The target is an HTH tetR-type domain-containing protein.

Target sequence: MPKATSQRQLSTADERRRTVLETAVSAFADRGYFGTRTTDVAQRAGISQAYVYRLFPDKEALFVAVVEHCFERVRESLGDGAAAAKGSSAQEVLDAMGNAYAELISDRDLLLLQLHAQCAAASEPAVREVVRSGYARLVEYVRGVSGAPEADVQRFFAVGMLCHLVTALGTHEVDAPWARTLSDGLRHY

Starting minibinder sequence: SLDEESRKELEEIVALAKKAKPEDYEALFKRASKLIDRIESTPSASKELKEIARKAIEIFLALADA

A model of the two together, with the target as the first chain:
């Protein structure tokens, strides 16, 4: 095994840190930033609360790391979509990225965590900064790989936000004109 | 106030930990952790109280490492 790879050198500690992050995604998706305790994450991960604090000095640091992790999952998903449409028009690249993203957020926890991060960002400066950084990188990524005009990039993110809303509300299950207005033409997840 | 009561209780637990034998650290940390969880989960908790909670964690981790 090459000793130079950081994954190999830190595999046990990195595995524990990654397990804590993935467990924390689920916990925060369930109860939000304020409703989740560090004790809850430790219990779900099967480790001591002291060990969680050694990895993340407070709940805010843990949540910031979870949000960063989720943005990287999103960026990777969009990257997979863009790769599948390599050589296509800007609109076809955007469509492929949107389809990959729709598949990613069929995972309820990732969808809910993004909503919880936006809510916490309204009151918590450290969360606001990590969410701002996440969107800054995603917007630039989508622009760069798609080559789409600014208005189309904005629309891509606007549709993404509407998809979050309709999925959270289950509007496809509501037989009413207002629900159809929101939902028709969107991916269903 | 709730902030003042929480600060006092947390400071008392930390003071006990500094004088305690290592065998008592886990029980004292468990007491502190319940209070710290509440502080971290309360939007209206002051910045000062949250910083006291963060420092309490540092103290307990340092005591455990000694």
């Amino acid at each position: 095994m090459p000793k130079a790879t950081s994954q190999r050198q830190l595999s046990t500690a990195d595995e524990r840190r990654r397990t804590v992050l993935e467990t924390a995604v689920s916990a925060f998706a369930d109860r939000g930033y304020f409703g989740t305790r560090t004790t809850d994450v430790a219990q779900r991960a099967g480790i001591s609360q002291a060990y969680v604090y050694r990895l993340f000095p407070d709940k805010e640091a843990l949540f910031v790391a979870v949000v960063e992790h989720c943005f990287e999952r999103v960026r990777e998903s969009l990257g997979d979509g863009a790769a599948a449409a390599k050589g296509s028009s800007a609109q076809e690249v955007l469509d492929a990225m949107g389809n990959a993203y729709a598949e990613l957020i069929s995972d309820r926890d990732l969808l809910l965590l993004q909503l919880h991060a936006q809510c916490a960002a309204a009151s918590e400066p450290a969360v606001r900064e990590v969410v701002r950084s996440g969107y800054a990188r995603l917007v630039e990524y989508v622009r760069g790989v798609s080559g789409a005009p600014e208005a189309d990039v904005q629309r891509f993110f606007a549709v993404g936000m509407l998809c979050h809303l309709v999925t959270a509300l289950g509007t496809h299950e509501v037989d009413a004109p207002w629900a159809r207005t929101l939902s028709d033409g969107l991916r269903h997840y | 106030s709730l902030d003042e009561e929480s600060r006092k209780e947390l400071e008392e637990i930390v003071a006990l930990a500094k004088k305690a034998k290592p065998e008592d650290y886990e029980a004292l940390f468990k007491r502190a952790s319940k209070l710290i969880d509440r502080i971290e989960s309360t939007p209206s908790a002051s910045k000062e109280l949250k910083e006291i909670a963060r420092k309490a964690i540092e103290i307990f981790l340092a005591l455990a490492d000694a």

Every structure and binding effect described here is computed, not measured.

## Variant 1: positions 12 and 37

The binder changes E to K at position 12 and D to E at position 37. By the model's reckoning, it binds far more weakly than the starting design. Binder D37, on helix 2, originally rests against target R37 and hydrogen bonds to target T39 and Q49, while binder E12, on helix 1, has no lasting contact. The variant cannot be placed reliably, and neither mutation can be blamed alone.

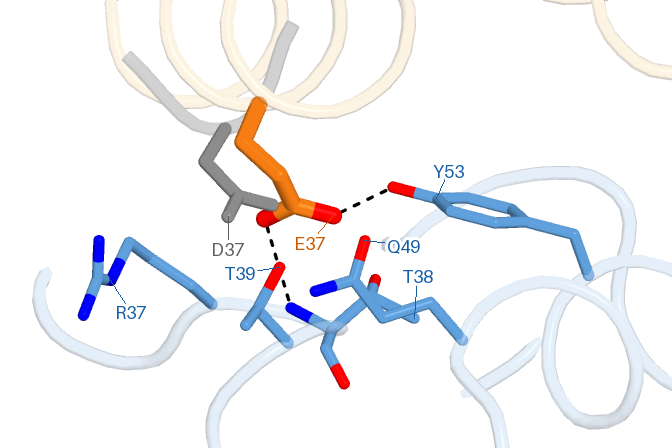
D to E at position 37, with the old side chain gray, the new one orange and target R37, T38, T39, Q49 and Y53 blue. Only one of the repeated predictions is pictured each time, with dashes for its possible hydrogen bonds; a bond that most other predictions lack is treated as absent in the text.

## Variant 2: positions 37 and 50

With D to T at position 37 and K to Y at position 50, the modelled interface is likely far worse than the starting one. No dependable binding arrangement emerges. Binder K50, on helix 3, only grazes target E124, so losing the negative charge beside target R37 is a plausible cause, though the pair cannot establish it.

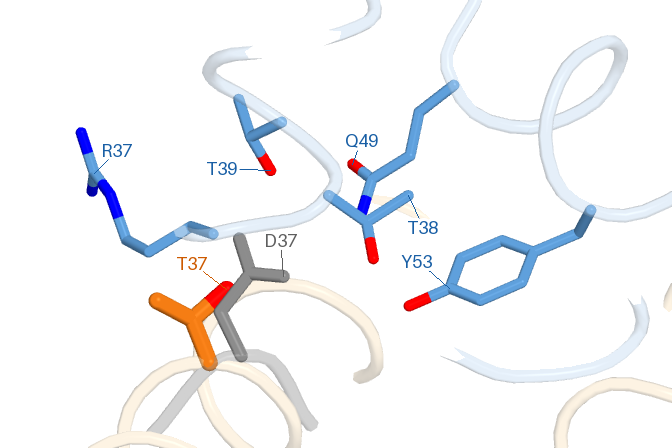
D to T at position 37, overlaid on the earlier pose, with target R37, T39 and Q49.

## Variant 3: positions 57 and 65

Following I to L at position 57 and D to K at position 65, predicted binding is greatly reduced. The starting design stays ahead, with its helix 3 setting I57 against target Y53 and pairing D65 with target R54. The new contacts are uncertain, but leucine branches differently and lysine could repel the arginine, so either may contribute.

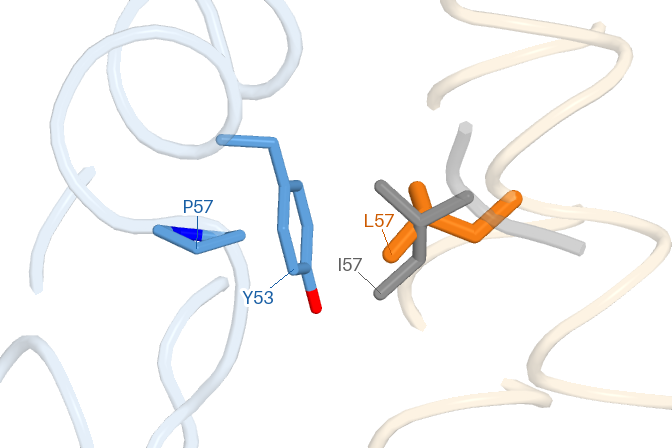
I to L at position 57, with target Y53 and P57.

## Variant 4: positions 37 and 53

If D to E at position 37 is combined with A to K at position 53, the starting design is predicted to be far outperformed. Binder E37, longer by one carbon, stays against target R37 and trades the hydrogen bonds to target T39 and Q49 for a salt bridge with that arginine. On helix 3, where binder A53 has no regular partner, K53 lies against target D58 and forms another salt bridge.

The surroundings shift too. Binder S44 gains a backbone hydrogen bond with target E124, and binder I57 and F60 meet target D58 and Q49, respectively. Binder F29 loosens from target A50, and binder S41 loses its hydrogen bonds to target F34 and K59.

Better charge pairing may explain the gain, but neither mutation is isolated. E37 also appears in variant 1, so the accompanying mutation evidently matters. Both mutations are carried forward in the best design so far.

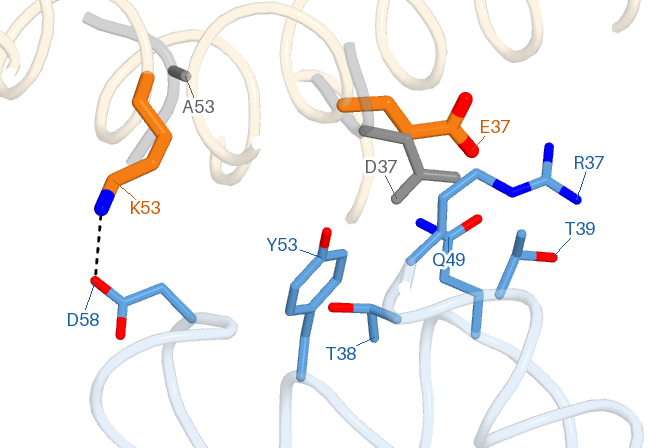
D to E at position 37 and A to K at position 53, with target R37, T39, Q49 and D58.

## Variant 5: position 17

The predicted affinity with A to Y at position 17 roughly equals that of the best design so far. Neither side chain engages the target consistently from this helix 1 site, which probably explains why a large ring adds nothing. Elsewhere, binder S33 loses its hydrogen bond to target Q49 without evident cost. The mutation is not kept.

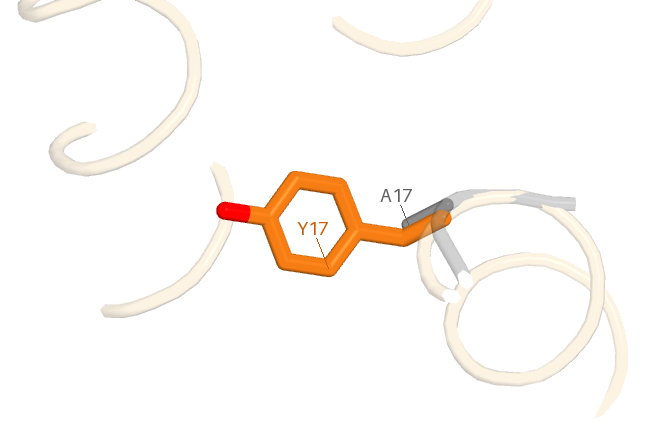
A to Y at position 17, with no target residue near enough to draw.

## Variant 6: position 40

For E to K at position 40, the model reports severely impaired binding. Binder E40, on helix 2, lies along target K59 and shares hydrogen bonds with it that involve the backbone. The variant has no trustworthy placement, but setting one lysine beside another would be expected to cause repulsion. E40 stays.

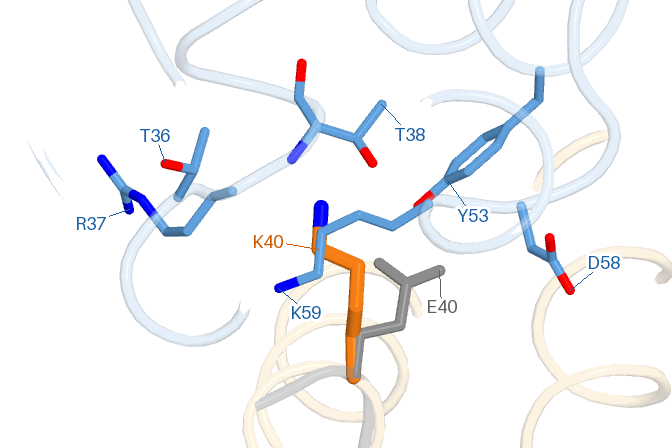
E to K at position 40, overlaid on the earlier pose, with target R37, Y53, D58 and K59.

## Variant 7: position 60

By the model's reckoning, F to L at position 60 makes a stronger binder than the best design so far. Binder F60, on helix 3, spans target Q49, A50 and Y53, whereas L60 keeps only A50 and Y53. Binder E37 gains a hydrogen bond to target T39, and binder L61 parts from target Y53. The smaller hydrophobic side chain may let the helices settle more favorably. L60 is carried forward.

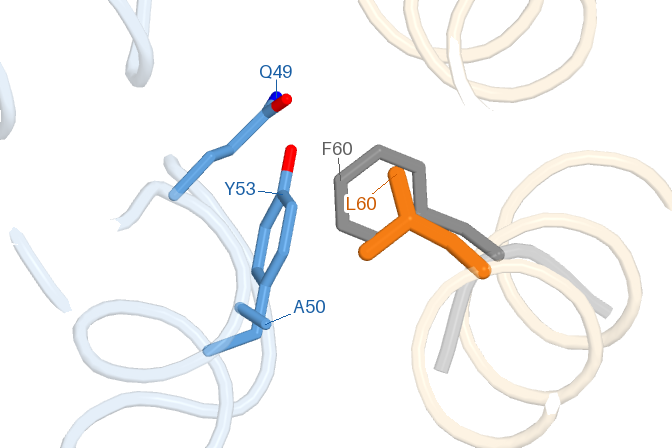
F to L at position 60, with target Q49, A50 and Y53.

## Variant 8: positions 60 and 61

With L to G at position 60 and L to M at position 61, the computed interface is likely much poorer than that of the best design so far. Both binder leucines touch target A50, and L60 also reaches target Y53. The variant's contacts are unresolved. Glycine removes a nonpolar side chain and tends to destabilize helices, although flexible methionine may share responsibility. Both leucines remain.

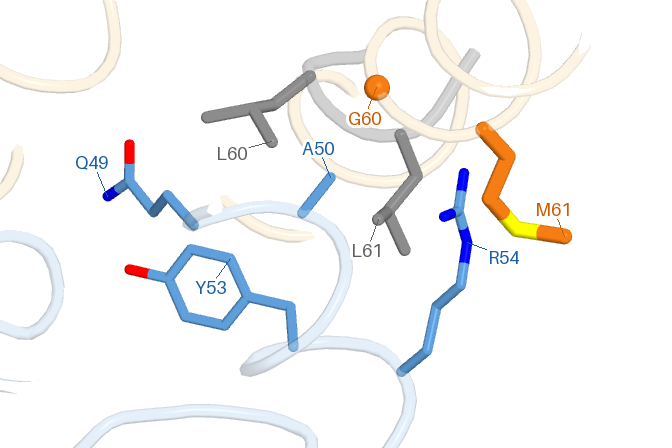
L to G at position 60 and L to M at position 61, overlaid on the earlier pose, with target A50 and Y53.

## Variant 9: position 37

Following E to K at position 37, predicted binding falls sharply. Binder E37 supplies a salt bridge to target R37 and a hydrogen bond to target T39, and with lysine the model finds no convincing complex. The charge reversal probably turns attraction to the arginine into repulsion, and E37 is retained.

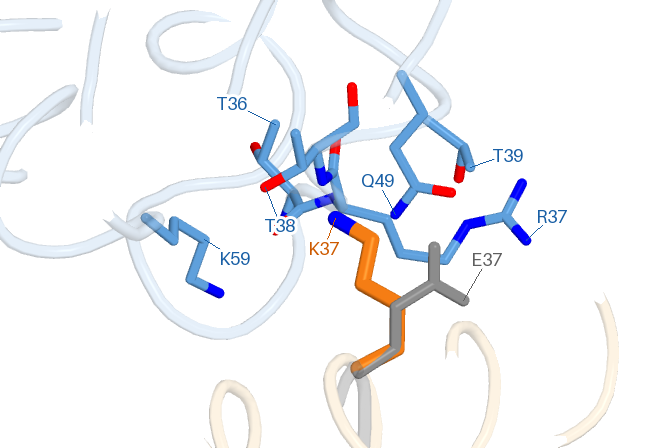
E to K at position 37, overlaid on the earlier pose, with target R37, T39 and Q49.

## Variant 10: position 57

If I to E at position 57 goes ahead, the best design so far is expected to remain much the better binder. Binder I57 sits against target Y53 and D58. Glutamate's placement is uncertain, but it would plausibly give up hydrophobic contact with the ring while bringing a negative charge close to the aspartate.

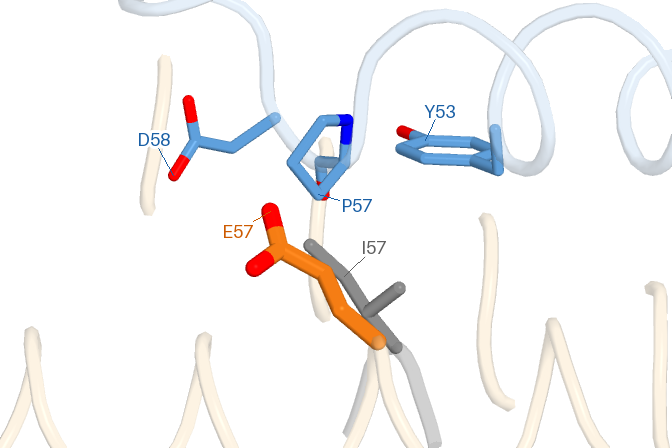
I to E at position 57, with target Y53, P57 and D58.

## Variant 11: position 40

The computed affinity with E to R at position 40 trails far behind that of the best design so far. No reliable geometry replaces the contacts between binder E40 and target K59. Arginine fares like lysine here, suggesting that a long, positive side chain suits this site poorly.

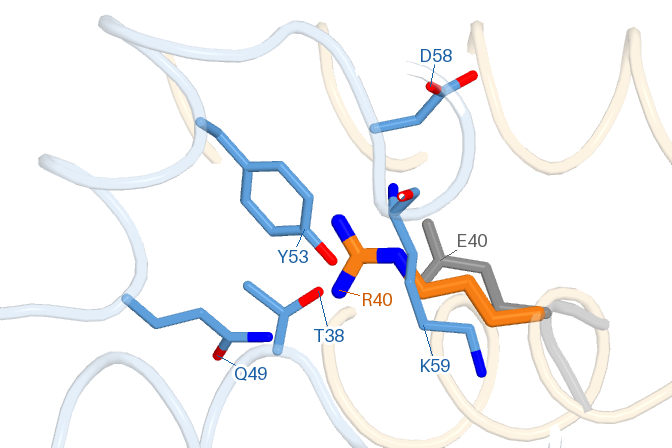
E to R at position 40, overlaid on the earlier pose, with target Y53, D58 and K59.

## Variant 12: position 61

For L to Q at position 61, the model reports essentially unaltered binding. Binder L61 touches target A50, whereas Q61 leans on target Y53 and hydrogen bonds to its backbone. Binder L60 meanwhile loses contact with that tyrosine, so gains and losses may cancel. The amide is tolerated, but L61 is kept.

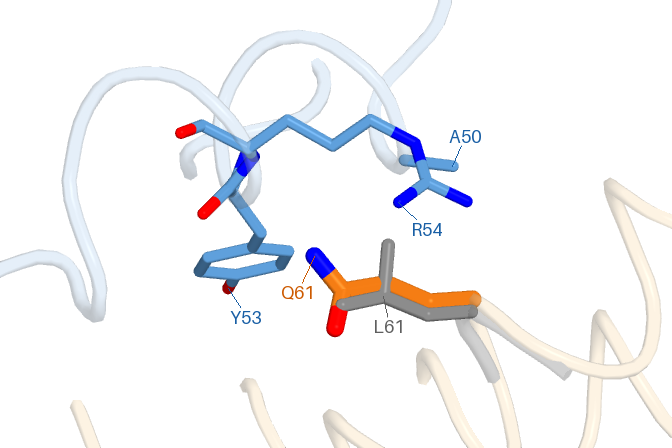
L to Q at position 61, with target A50, Y53 and R54.

## Variant 13: positions 40 and 57

This variant pairs E to Q at position 40 with I to A at position 57. By the model's reckoning, it binds far more weakly than the best design so far. Its contacts cannot be assigned, but glutamine removes the negative charge beside target K59, and alanine is probably too short to cover target Y53 and D58. Either loss could be responsible.

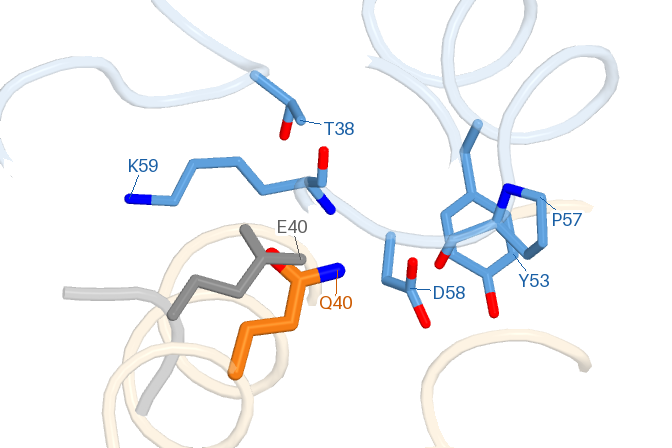
E to Q at position 40, with target Y53, D58 and K59.

## Variant 14: positions 40 and 57

With E to Q at position 40 and I to W at position 57, the modelled interface is likely far worse than that of the best design so far. Again no clear arrangement emerges. Tryptophan may crowd target Y53 and D58 where isoleucine fits, but the glutamine shared with variant 13 could account for both results.

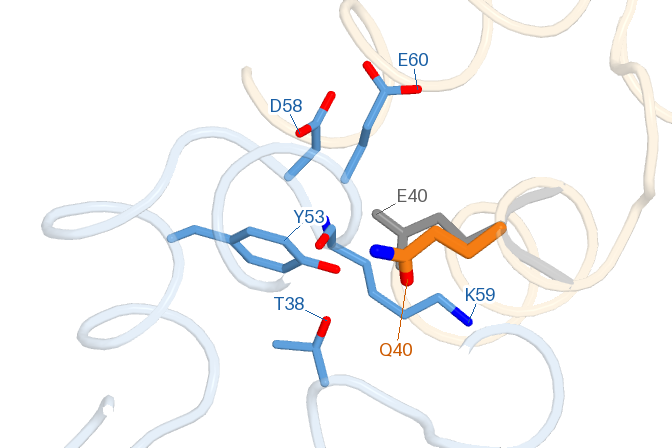
E to Q at position 40, overlaid on the earlier pose, with target Y53, K59 and E60.

## Variant 15: positions 29 and 61

Following F to L at position 29 and L to F at position 61, predicted binding is reduced. Binder F29, on helix 2, only brushes target Q49 and A50, and L29 has no persistent contact. Binder F61 extends leucine's reach from target A50 to Y53 and R54, while binder E40 gains contact with target Y53 and binder L60 with target Q49. These added contacts do not explain the decline, and neither mutation is kept.

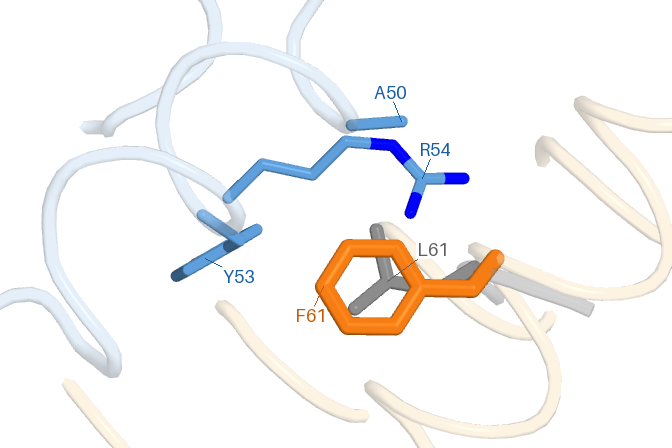
L to F at position 61, with target A50, Y53 and R54.

## Variant 16: position 53

If K to D at position 53 goes ahead, the best design so far is predicted to be roughly matched. Yet the salt bridge to target D58 gives way to neighboring like charges, and binder L60 loses contact with target Y53. The contacts do not explain this tolerance, which cautions against crediting that bridge for the gain in variant 4. Binder K53 stays.

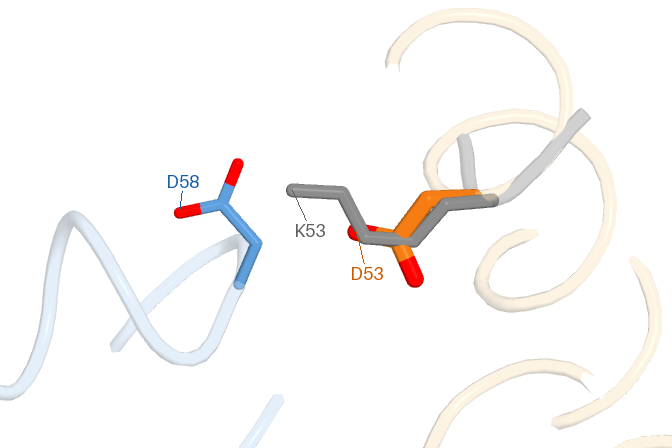
K to D at position 53, with target D58.

## Variant 17: positions 33 and 65

The predicted affinity with S to H at position 33 and D to W at position 65 falls far short of that of the best design so far. Binder S33, on helix 2, hydrogen bonds to target Q49, and binder D65 forms a salt bridge with target R54. The variant cannot be positioned with confidence. Crowding by either ring, or the lost charge, may be the cause.

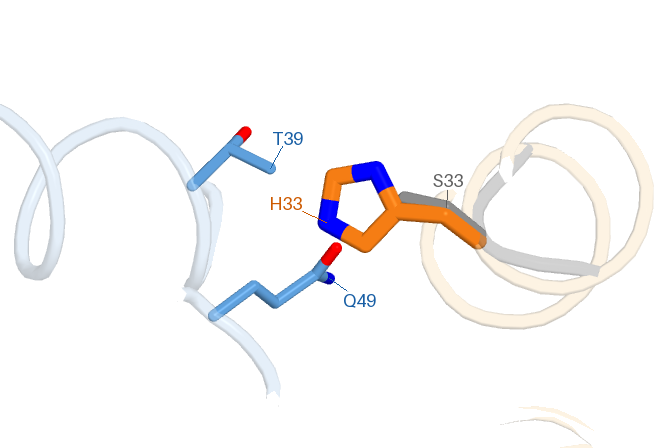
S to H at position 33, overlaid on the earlier pose, with target T39 and Q49.

## What the target wants

The best design overall is variant 7, predicted to bind far better than the start through a confidently modelled interface. It carries D to E at position 37, A to K at position 53 and F to L at position 60.

Final sequence: SLDEESRKELEEIVALAKKAKPEDYEALFKRASKLIERIESTPSASKELKEIKRKAIEILLALADA

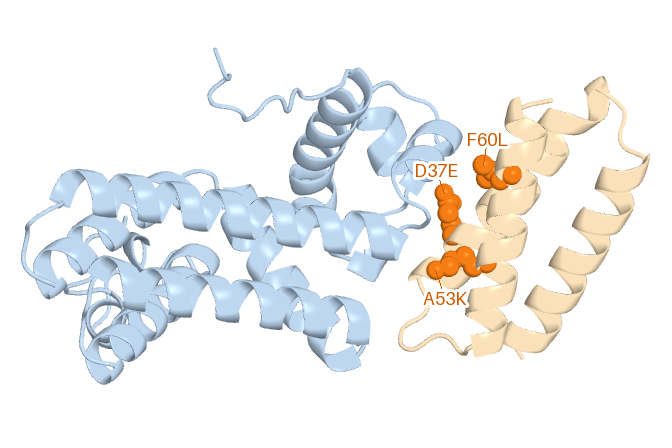
The final complex, with the target pale blue, the binder pale orange and side chains that differ from the start as orange spheres.

On binder helix 2, the predictions favor glutamates at positions 37 and 40, facing target R37 and K59. On helix 3, they favor medium-sized aliphatic side chains around target Y53: isoleucine at position 57, and leucine over phenylalanine at position 60.

Binder S33 and D65 supply small polar and acidic partners for target Q49 and R54, though neither is tested alone. In the binder's loop, P43 meets target F34 and S44 hydrogen bonds to target S123 and E124, but neither is varied. Binder positions 53 and 61 appear more forgiving, accepting aspartate and glutamine, respectively.

The predictions most clearly disfavor positive charge at binder positions 37 and 40 and glutamate at position 57. Glycine at position 60 and bulky rings at positions 33, 57 and 65 also warrant caution, although that evidence comes only from paired mutations.